The target was a triacylglycerol lipase from Actinomycetes.

Target sequence: MTMRRVVAALASAAALTLAAPASAFAADPAPAPAPAPASQPVEPPVMSPHSPEGVPAGPVGPAFLTWPAASTHSKLHPGSRPIGANDWTCKPAAGTRPVVLIPGTGEDAFATWSAYARRLKAAGLCVYTFNVNPVTNPIDEAKPFSGHIRSSAQFLGTFVDRVLASTGAEKVDLVGHSQGGGPLPRAYLKYEGGAVKVNQLIGLVPSNYGTTVYGLDRLLAKEGTPASWALGTNARLHNNYALPEQLMGSPFLTELNAGGLTQPGVKYTVITTRYDDVVTPWTNALIHEPGVTNIVMQDLCRLDHTDHFGFTYDPVALQVVLNTLQPARAKAPLCVYVPGYVQ

Starting minibinder sequence: MKEIDFSGRSRFNMVVVLNFLAQHLKDPEDRKIAEKLLRVVNRYYGGESAAAAIAAEDDDVAPYLVVDDDGNLHLNEEKIDELIRKVEEQ

Structure prediction before any mutation:
């Protein structure tokens, strides 16, 4: 007695779940077409406060050296803009592409990218970033990138189209953190026709195979149970779907990763740290497919102790990103001590 | 680096799991533990350096907390796993 009845029964909370019918082995079936995404619950993107059409509209904030300082600034000054980001007059230099910087779950554009946006713009790149899908009924900050990842991927598509129209470019480079370095852009590439518009995806500590979060992922292993229903109820009450969608074994990641994690015509780079304390185990960031470049910071610099949130403030990792975006200008990263104290 | 400022370290996953437990554990004593732990984590990483030492004297929460060799506050994974199993079994 099976998952179809468990889902329906849990919606009522009053019914016991029933097992599914037995599977059929009548013939060696041809590979079924992927389940049509016809019943996709793609909710429209919701704009974040102070970011009309996804674009931060507040004051320009300083480029901070640490995530906690930048995050505190975002709380005090909603809609803060990273230095150098979203210059809609920018035209990409020959041999470069516009760069779209994608935040992760519960992050905003300023807190994530205040350091990177300035540095990439100073390197001659056109740089863009956005906010979308805030948590609803928040206790505090309406934190973005909390809604369904598929919905945020749809908005990424709208935003990329705007960047391409503004710059005249044929493709963008994507640089993303956490959700924004893995599941979100990968959903855009796979489901929203993004692969023809993207040259490369550079994922920073991405949640490609999900995370355990102290064992919350086990609540998904028994679909149709009261425990798995409780997790879905929490997400529904707060528009916080991105969190359970990134747990290991989630239905979302299982479907997204089916058939492989990459799309033809897109170059993939994963940059991660052994000290990742959010994507657990840290190896869940890695894409083990032909042509993918996987970089572990400690293989490059043993002094680097960067963690998940500190990653976008790690100057060694920033040089690796610059080298990936501008290989003709690549420089050996200077290996320095990077503390792992940020959250 | 002589002093490591562990403000903010590992906080995200701890807040996520503790908020979930505080909302979904049916036993009110278990919910109380989750709520206390959430306050300890938020105070400690909010700059109240004494919060961990004060929590170590609270028999309800001390078993759920670990300070690692670098001085960072973490949740005891086995104890949190016990609480997650309680949600699973409800």
């Amino acid at each position: 007695m099976t998952m179809r009845r468990v889902v329906a029964a849990l919606a009522s909370a009053a019914a016991l779940t029933l097992a599914a019918p037995a599977s059929a082995f009548a013939a060696d079936p041809a590979p079924a077409p992927a389940p049509a995404p016809a019943s996709q619950p793609v909710e429209p993107p919701v704009m974040s406060p102070h970011s009309p059409e996804g674009v931060p509209a507040g004051p320009v904030g300083p480029a901070f050296l640490t995530w906690p300082a930048a995050s505190t600034h975002s709380k005090l000054h909603p809609g803060s803009r990273p230095i150098g980001a979203n210059d809609w007059t920018c035209k990409p230099a020959a041999g470069t592409r516009p760069v779209v910087l994608i935040p992760g779950t519960g992050e905003d554009a300023f807190a994530t990218w205040s350091a990177y946006a300035r540095r990439l713009k100073a390197a001659g790149l056109c740089v863009y970033t956005f906010n979308v899908n805030p948590v609803t009924n928040p206790i505090d900050e309406a934190k973005p990138f909390s809604g369904h990842i598929r919905s945020s991927a749809q908005f990424l598509g709208t935003f990329v189209d705007r960047v391409l129209a503004s710059t005249g470019a044929e493709k963008v480079d994507l640089v993303g953190h956490s959700q924004g370095g893995g599941p979100l852009p990968r959903a855009y590439l796979k489901y929203e026709g993004g692969a023809v518009k993207v040259n490369q995806l550079i994922g920073l500590v991405p949640s490609n195979y999900g995370t355990t979060v102290y064992g919350l992922d086990r609540l998904l292993a028994k679909e149709g149970t009261p425990a798995s229903w409780a997790l879905g109820t929490n997400a529904r009450l707060h528009n916080n779907y991105a969190l359970p969608e990134q747990l290991m074994g989630s239905p979302f990641l299982t479907e997204l990763n089916a058939g492989g994690l990459t799309q033809p015509g897109v170059k993939y780079t994963v940059i991660t740290t052994r000290y990742d304390d959010v994507v657990t185990p840290w190896t869940n960031a890695l894409i083990h497919e032909p042509g993918v470049t996987n970089i572990v910071m400690q293989d490059l610099c043993r002094l680097d102790h960067t963690d998940h949130f500190g990653f976008t403030y790690d100057p060694v990792a920033l040089q690796v990103v610059l080298n990936t975006l501008q290989p003709a200008r690549a420089k050996a990263p200077l290996c320095v001590y990077v503390p792992g104290y940020v959250q | 680096m002589k002093e490591i400022d562990f403000s903010g370290r590992s906080r995200f996953n701890m807040v996520v799991v503790l908020n979930f437990l505080a909302q979904h554990l049916k036993d009110p004593e278990d919910r109380k533990i989750a709520e206390k732990l959430l306050r300890v984590v938020n105070r400690y990483y909010g700059g109240e350096s004494a919060a961990a030492a004060i929590a170590a004297e609270d028999d309800d929460v001390a078993p759920y907390l670990v300070v690692d060799d670098d001085g960072n506050l973490h949740l005891n994974e086995e104890k949190i796993d016990e609480l997650i199993r309680k949600v699973e079994e409800q």

All structures here were modeled, and every effect on binding is a prediction drawn from them, not a measurement.

## Step 1: positions 5, 9 and 23

The binder's aspartate 5 was changed to leucine, arginine 9 to phenylalanine and glutamine 23 to leucine. Asp5 had no consistent contact, Arg9 grazed the target around Asp277, and Gln23 hydrogen-bonded to the target's Asn234.

The result was a predicted loss, so the starting design remained the current lead. The binder shifted, bringing Leu5 against the target's Tyr341 and Phe9 against its Trp67. Leu23 could not keep the hydrogen bond, and binder Phe20 left target Ala230, losses that may have outweighed the new hydrophobic contacts.

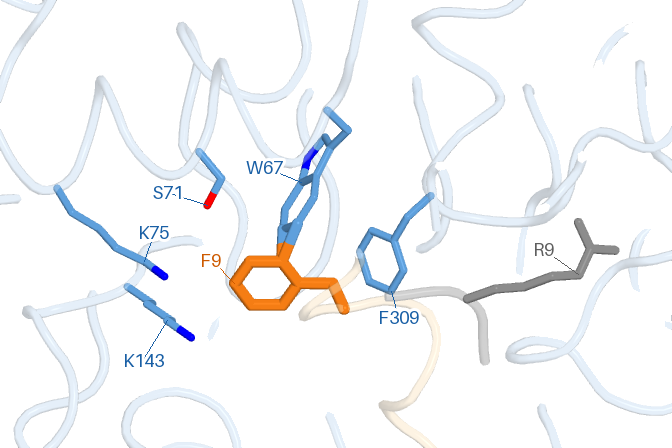
Arginine 9 to phenylalanine near target Trp67 and Phe309, with the old binder laid onto the new pose, the old side chain gray, the new one orange and target residues blue. Each close-up shows one of several predicted models, with close polar atoms joined by dashes; the text counts only contacts that most of the models share.

## Step 2: position 15

Valine 15, in the binder's first helix, went to glutamate. The valine had no regular contact with the target.

This came out ahead in the prediction and became the current lead. Glu15 made no lasting contact either, so the interface did not explain the gain. Glutamate generally suits helices better than valine, which may have helped.

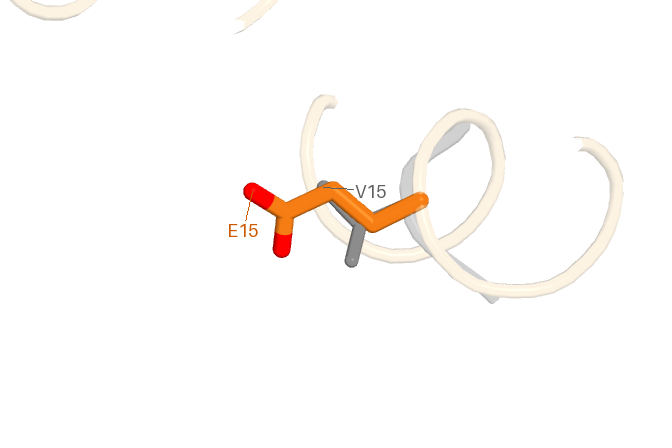
Valine 15 to glutamate, with no target residue close enough to be drawn.

## Step 3: positions 3, 12 and 75

The binder substitutions were glutamate 3 to lysine, phenylalanine 12 to arginine and leucine 75 to alanine. Glu3 had a salt bridge with the target's Arg274 and a hydrogen bond to its Trp282. Phe12 lay against target Val278 and Phe309, and Leu75 against target Tyr214.

The set was predicted to be strongly deleterious and was discarded. No reliable binding geometry emerged. Reversing a paired charge, putting a charge among hydrophobic residues and trimming a contact could each have been responsible.

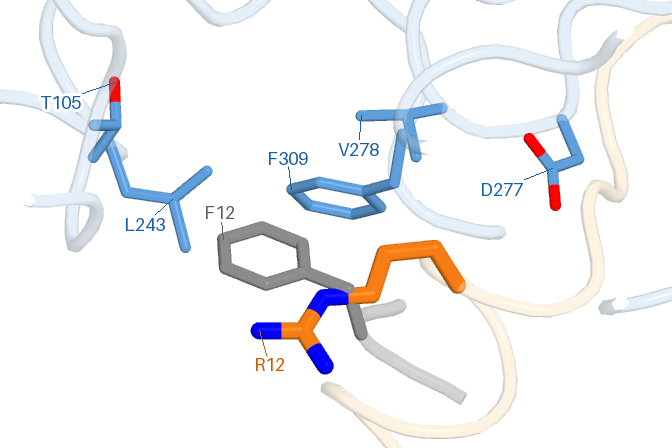
Phenylalanine 12 to arginine, with target Leu243, Val278 and Phe309.

## Step 4: positions 3, 14 and 88

Binder glutamate 3 became threonine, methionine 14 became phenylalanine and glutamate 88 became glycine. Glu3 engaged the target's Arg274 and Trp282, and Met14 touched its Tyr214. Glu88, in the fifth helix, paired with target Arg218 and rested on Leu219.

The variant was predicted to bind far worse and was dropped. Phe14 still reached Tyr214, but Thr3 lost its partners, Gly88 only brushed Leu219, and binder Phe20 left target Ala230. The missing salt bridges were a plausible cause, as was glycine's tendency to weaken helices.

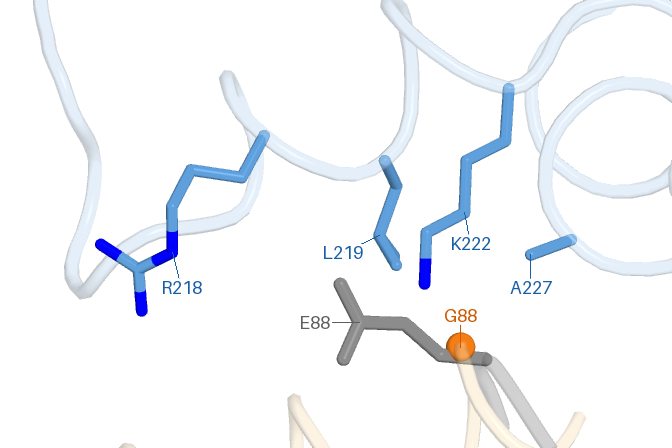
Glutamate 88 to glycine, with target Arg218, Leu219 and Lys222.

## Step 5: position 10

Serine 10, in the loop before the binder's first helix, was changed to valine. It sat against the target's Asp277 and hydrogen-bonded to that residue's backbone.

This single substitution gave a large predicted loss and was not kept. The binder could no longer be placed with confidence. A branched, nonpolar side chain probably fitted poorly where the two chains approached so closely.

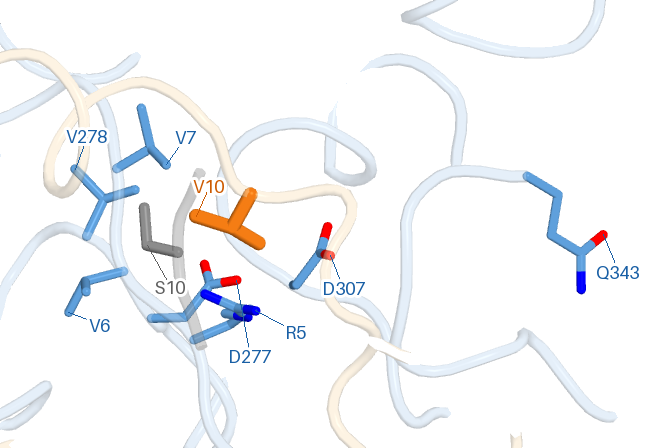
Serine 10 to valine, with target Asp277, Val278 and Asp307.

## Step 6: positions 13, 80 and 85

The binder's asparagine 13 went to tyrosine, isoleucine 80 to methionine and arginine 85 to tyrosine. Asn13 nestled among target Val213, Tyr214 and Val278, hydrogen-bonding to the backbone of Asp277 and Val278. Ile80 touched target Tyr214, and Arg85 lay near the like-charged target Arg218.

The combination came out far behind in the prediction, leaving the current lead in place. The modeled complex was too uncertain to interpret. A tyrosine ring may have been too bulky for the enclosed position 13, though this step did not isolate it.

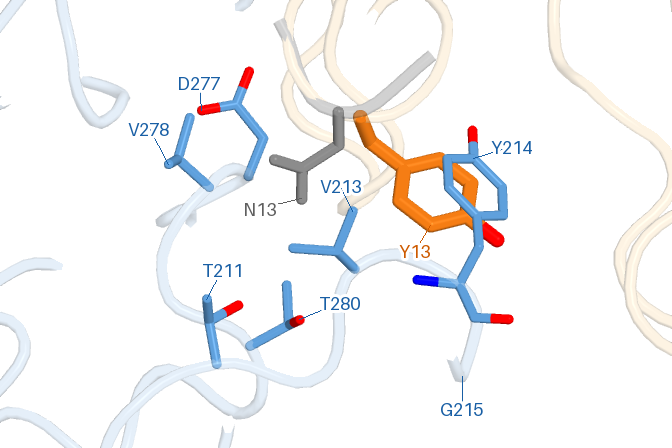
Asparagine 13 to tyrosine, with the variant laid onto the earlier design's pose beside target Val213, Tyr214 and Val278.

## Step 7: positions 11 and 24

In the binder's first helix, arginine 11 became glutamine and histidine 24 became methionine. Arg11 lay against the target's Gln343 with a backbone hydrogen bond, and His24 touched its Ala230.

The pair was computed to be unfavorable and was set aside. Met24 reached both Ala230 and Asn234 of the target, and binder Phe12 picked up target Thr105. However, Gln11 and binder Tyr45 both let go of Gln343, and binder Ile84 left target Gly215. Loosening the hold on Gln343 may have cost more than the additions returned.

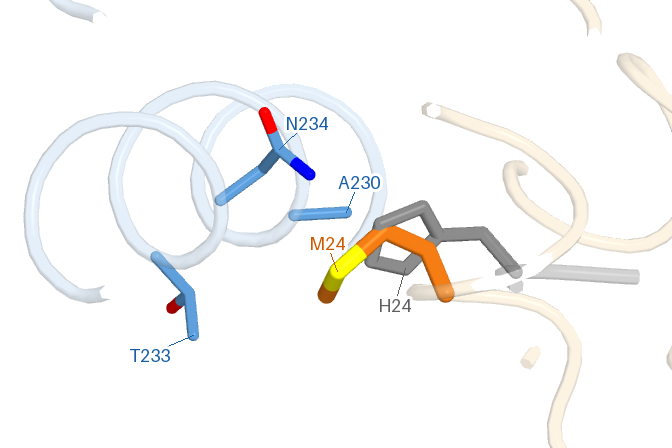
Histidine 24 to methionine, with target Ala230, Thr233 and Asn234.

## Step 8: position 13

Binder asparagine 13 was changed to methionine. The asparagine had touched the target's Val213, Tyr214 and Val278 and hydrogen-bonded to its backbone at Asp277 and Val278.

The substitution was predicted to be neutral, and the current lead stayed. Met13 lay against target Thr211, Val213 and Val278 as the binder moved. Binder Arg9 gained hydrogen bonds to target Thr212 and Thr280, while binder Met14 left target Tyr214. The new contacts apparently offset the lost ones, so asparagine's hydrogen bonds seemed replaceable.

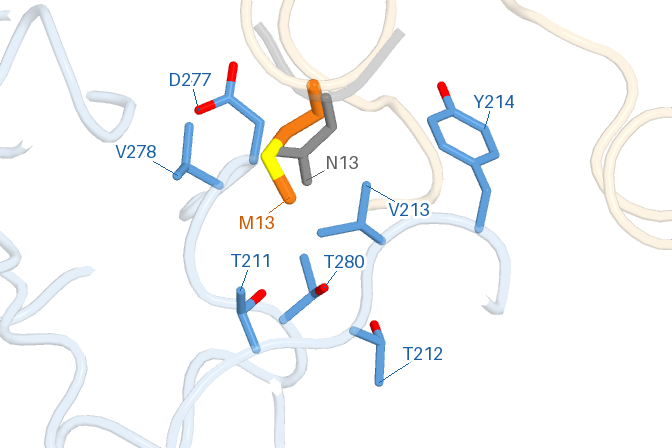
Asparagine 13 to methionine, with target Thr211, Val213 and Val278.

## Step 9: positions 6 and 9

In the binder's opening loop, phenylalanine 6 went to leucine and arginine 9 to asparagine. Phe6 had leaned on the target's Tyr275 and Asp277, and Arg9 on its Tyr341.

Predicted binding was essentially unchanged, and neither substitution was carried forward. Both smaller side chains only skimmed the target, which suggested that the original contacts contributed little.

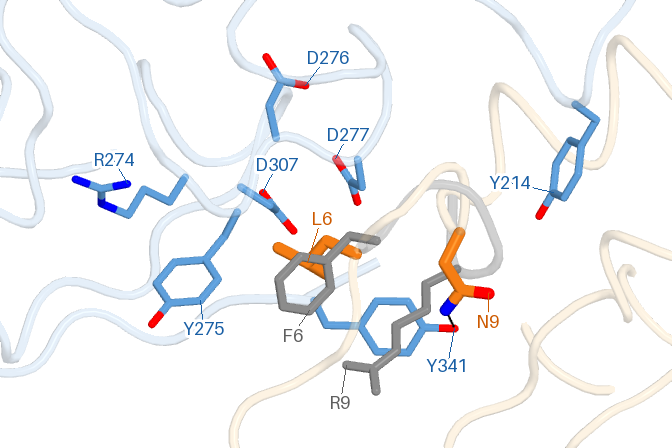
Phenylalanine 6 to leucine and arginine 9 to asparagine, with target Tyr275, Asp277 and Tyr341.

## Step 10: positions 12 and 90

Binder phenylalanine 12 became valine, and glutamine 90 became asparagine. Phe12 contacted the target's Val278 and Phe309, whereas the terminal Gln90 just grazed its Pro226.

A large loss was predicted, and the variant was rejected. It had no dependable placement on the target. Position 12 was the likelier cause, since a short, branched valine might not reach Phe309.

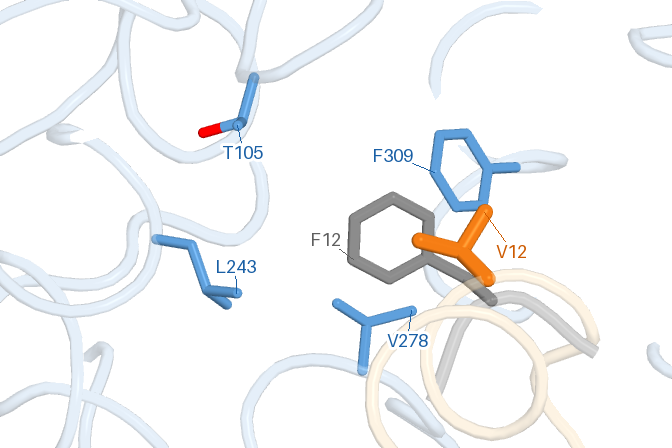
Phenylalanine 12 to valine, with target Leu243, Val278 and Phe309.

## Step 11: position 13

The binder's asparagine 13 was changed to glycine. Its side chain had occupied the space among target Val213, Tyr214 and Val278, with hydrogen bonds to the nearby target backbone.

This was computed to be highly unfavorable and was not adopted. No trustworthy complex was obtained. Since methionine had been tolerated, missing hydrogen bonds alone were an unlikely explanation. Glycine probably left a cavity and made the helix more flexible.

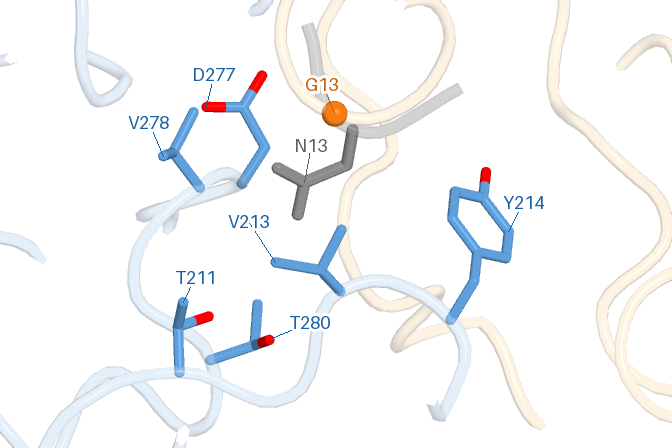
Asparagine 13 to glycine, with target Val213, Tyr214 and Val278.

## Step 12: positions 20 and 44

Binder phenylalanine 20 went to valine and tyrosine 44 to leucine. Phe20 covered a hydrophobic patch formed by the target's Leu216, Leu219, Ala230 and Leu231, while Tyr44 had no consistent target contact.

The variant came out behind in the prediction and was dropped. Val20 retained only Leu216, and Leu44 stayed away from the target. The binder repositioned, with its Val87 meeting target Leu219, but valine was probably too small to cover the patch.

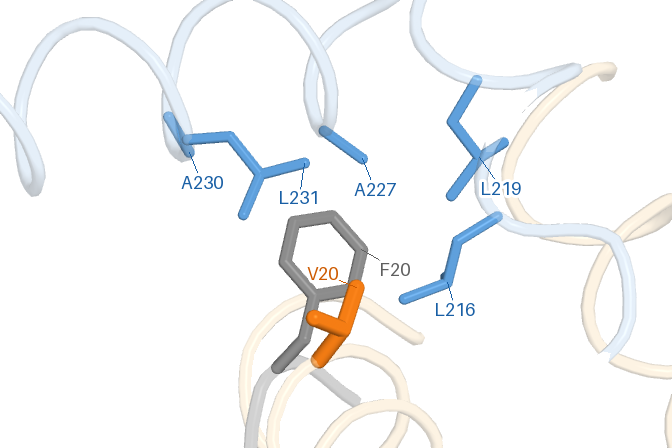
Phenylalanine 20 to valine, with target Leu216, Leu219, Ala230 and Leu231.

## Step 13: positions 13, 16 and 24

Along the binder's first helix, asparagine 13 became methionine, valine 16 became tyrosine and histidine 24 became alanine. Asn13 had its contacts and hydrogen bonds around target Val213 and Val278. Val16 touched target Val213 and Leu243, and His24 touched target Ala230.

Together they were predicted to be beneficial, giving a new current lead. Met13 kept Val213 and Val278, Tyr16 added target Leu216 to the valine's contacts, and Ala24 hardly reached Ala230. Binder Phe12 traded target Val278 for Thr105, Phe20 gained target Asn234, and Met14 left target Tyr214. Met13 alone had been neutral in the prediction, so wider hydrophobic coverage by Tyr16 was an appealing explanation, although Ala24 or the combination could also have mattered.

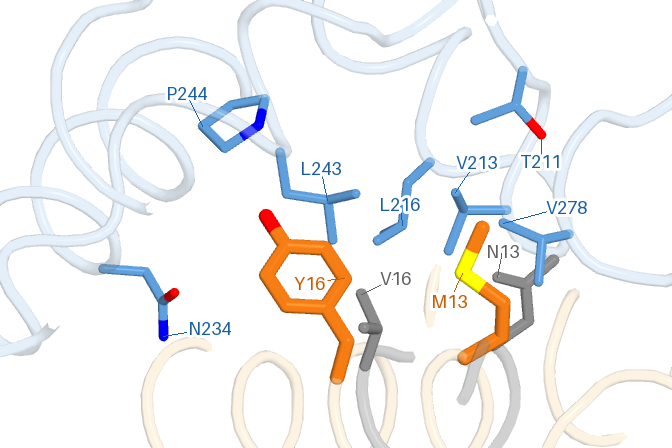
Asparagine 13 to methionine and valine 16 to tyrosine, with target Val213, Leu216, Leu243 and Val278.

## Step 14: positions 75 and 84

The binder's leucine 75 was changed to phenylalanine and isoleucine 84 to alanine. Leu75, on a strand, touched the target's Tyr214. Ile84, in the fifth helix, spanned target Tyr214, Gly215, Leu216 and Leu219.

The design was predicted to bind much worse, and the current lead was retained. Its position on the target was unresolved. Alanine may have hollowed out a broad contact, or the larger Phe75 may have crowded Tyr214.

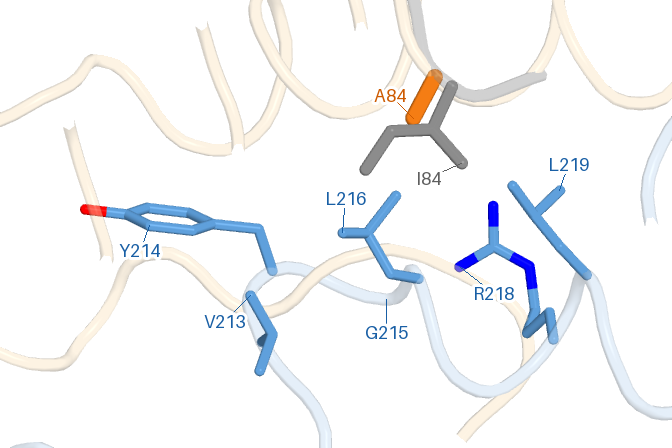
Isoleucine 84 to alanine, with the variant laid onto the earlier design's pose beside target Tyr214, Gly215, Leu216 and Leu219.

## Step 15: positions 12 and 17

Binder phenylalanine 12 went to methionine and valine 17 to alanine. Phe12 now touched the target's Thr105, Leu243 and Phe309, and Val17 its Tyr214 and Leu216.

The pair brought a predicted gain and became the current lead. Met12 kept only Phe309 and Ala17 only Tyr214, so added contact was not the reason. Smaller or more flexible side chains may have eased crowding beside Tyr16, and alanine favors helices, but neither substitution was tested alone.

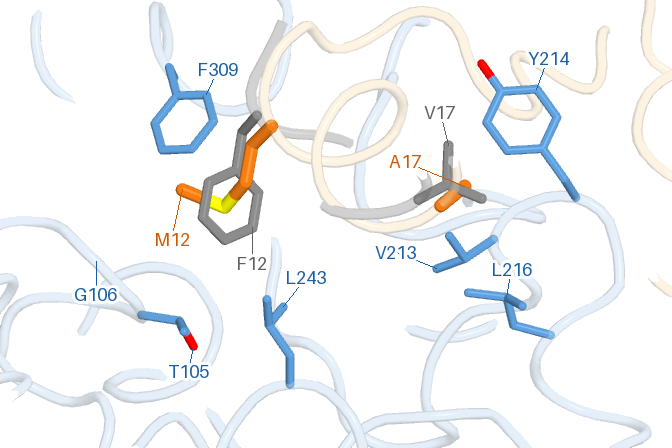
Phenylalanine 12 to methionine and valine 17 to alanine, with target Tyr214, Leu216, Leu243 and Phe309.

## Step 16: positions 11, 54 and 77

The binder substitutions were arginine 11 to proline, isoleucine 54 to valine and glutamate 77 to leucine. Arg11 had a backbone hydrogen bond with the target's Gln343, Ile54 had no regular target contact, and Glu77 touched target Tyr214.

These were predicted to be strongly deleterious and were discarded. Leu77 kept Tyr214 and Val54 remained out of contact, but the binder shifted and its Pro11 and Tyr45 lost Gln343. Hydrogen bonds from binder Ser10 to target Asp277 and from binder Asn19 to target His238 also vanished. Proline lacks a backbone NH and may have disturbed the start of the helix, with new contacts to target Gln298 and Leu243 apparently no compensation.

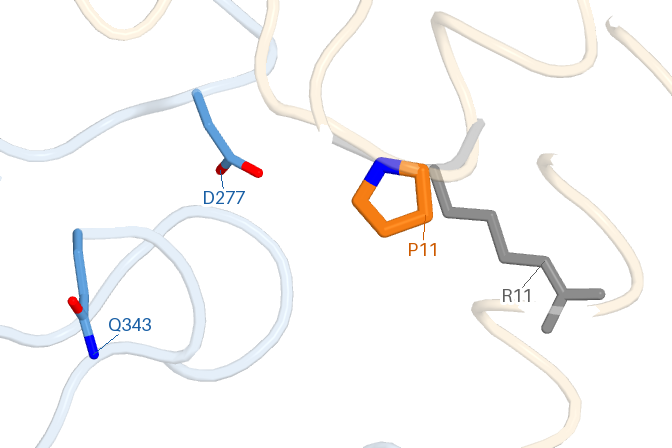
Arginine 11 to proline, with target Asp277 and Gln343.

## Step 17: position 32

Lysine 32, in the binder's second helix, became glutamate. The lysine had no lasting contact with the target.

The charge reversal was computed to be neutral and was not carried forward. Glu32 also stayed clear of the target, which probably explained the indifference, although binder Asn19 gained some packing against target His238.

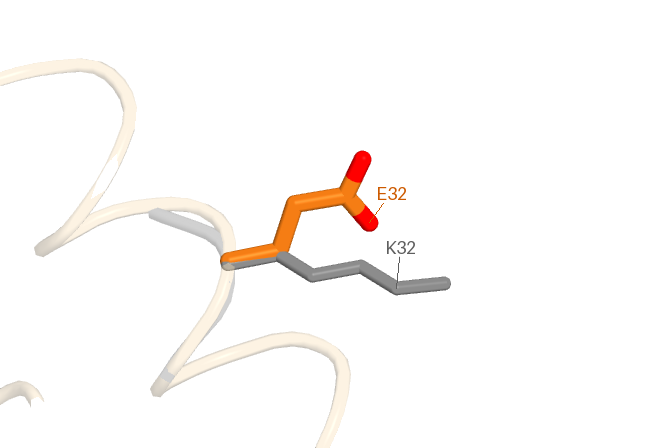
Lysine 32 to glutamate, with no target residue within drawing distance.

## The best design and what the predictions favor

The design from step 15 was the best overall, predicted to bind far better than the start, with a confidently modeled interface. It carried Met12, Met13, Glu15, Tyr16, Ala17 and Ala24.

Final sequence: MKEIDFSGRSRMMMEYALNFLAQALKDPEDRKIAEKLLRVVNRYYGGESAAAAIAAEDDDVAPYLVVDDDGNLHLNEEKIDELIRKVEEQ

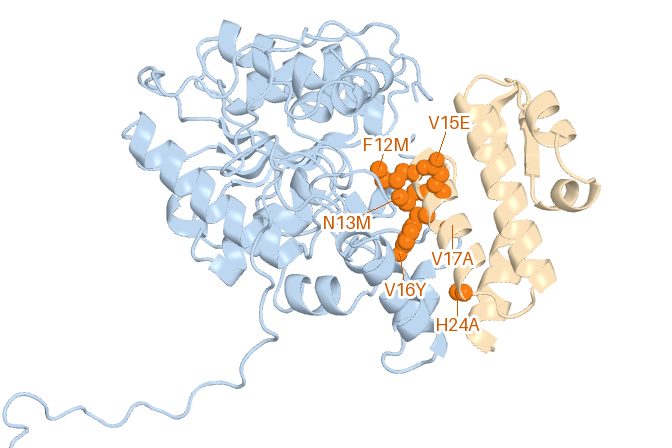
The whole final complex, with the target pale blue, the binder pale orange and side chains that differ from the start shown as orange spheres.

The predictions favored a first helix with well-fitted, largely hydrophobic side chains: methionine at 12 against the target's Phe309, methionine at 13 against its Val213 and Val278, tyrosine at 16 over its Leu216 and Leu243, and phenylalanine at 20 across its Leu219 and Leu231 patch. Alanine sufficed at 17 and 24, and glutamate was preferred to valine at the noncontacting position 15. Binder Leu75, Ile80 and Ile84 supplied aliphatic packing around target Tyr214.

The favored design also kept polar contacts at the edges: binder Ser10 with target Asp277, Arg11 and Tyr45 with target Gln343, Asn19 and Gln23 with target Asn234 and His238, and Asp81 and Glu88 with target Arg218.

The clearest things to avoid, each a large predicted loss on its own, were valine at binder position 10 and glycine at 13. Combined substitutions also argued, less directly, against arginine or valine at 12, tyrosine at 13, shrinking Phe20 or Ile84, and replacing Glu3, Arg11, Gln23, Leu75 or Glu88.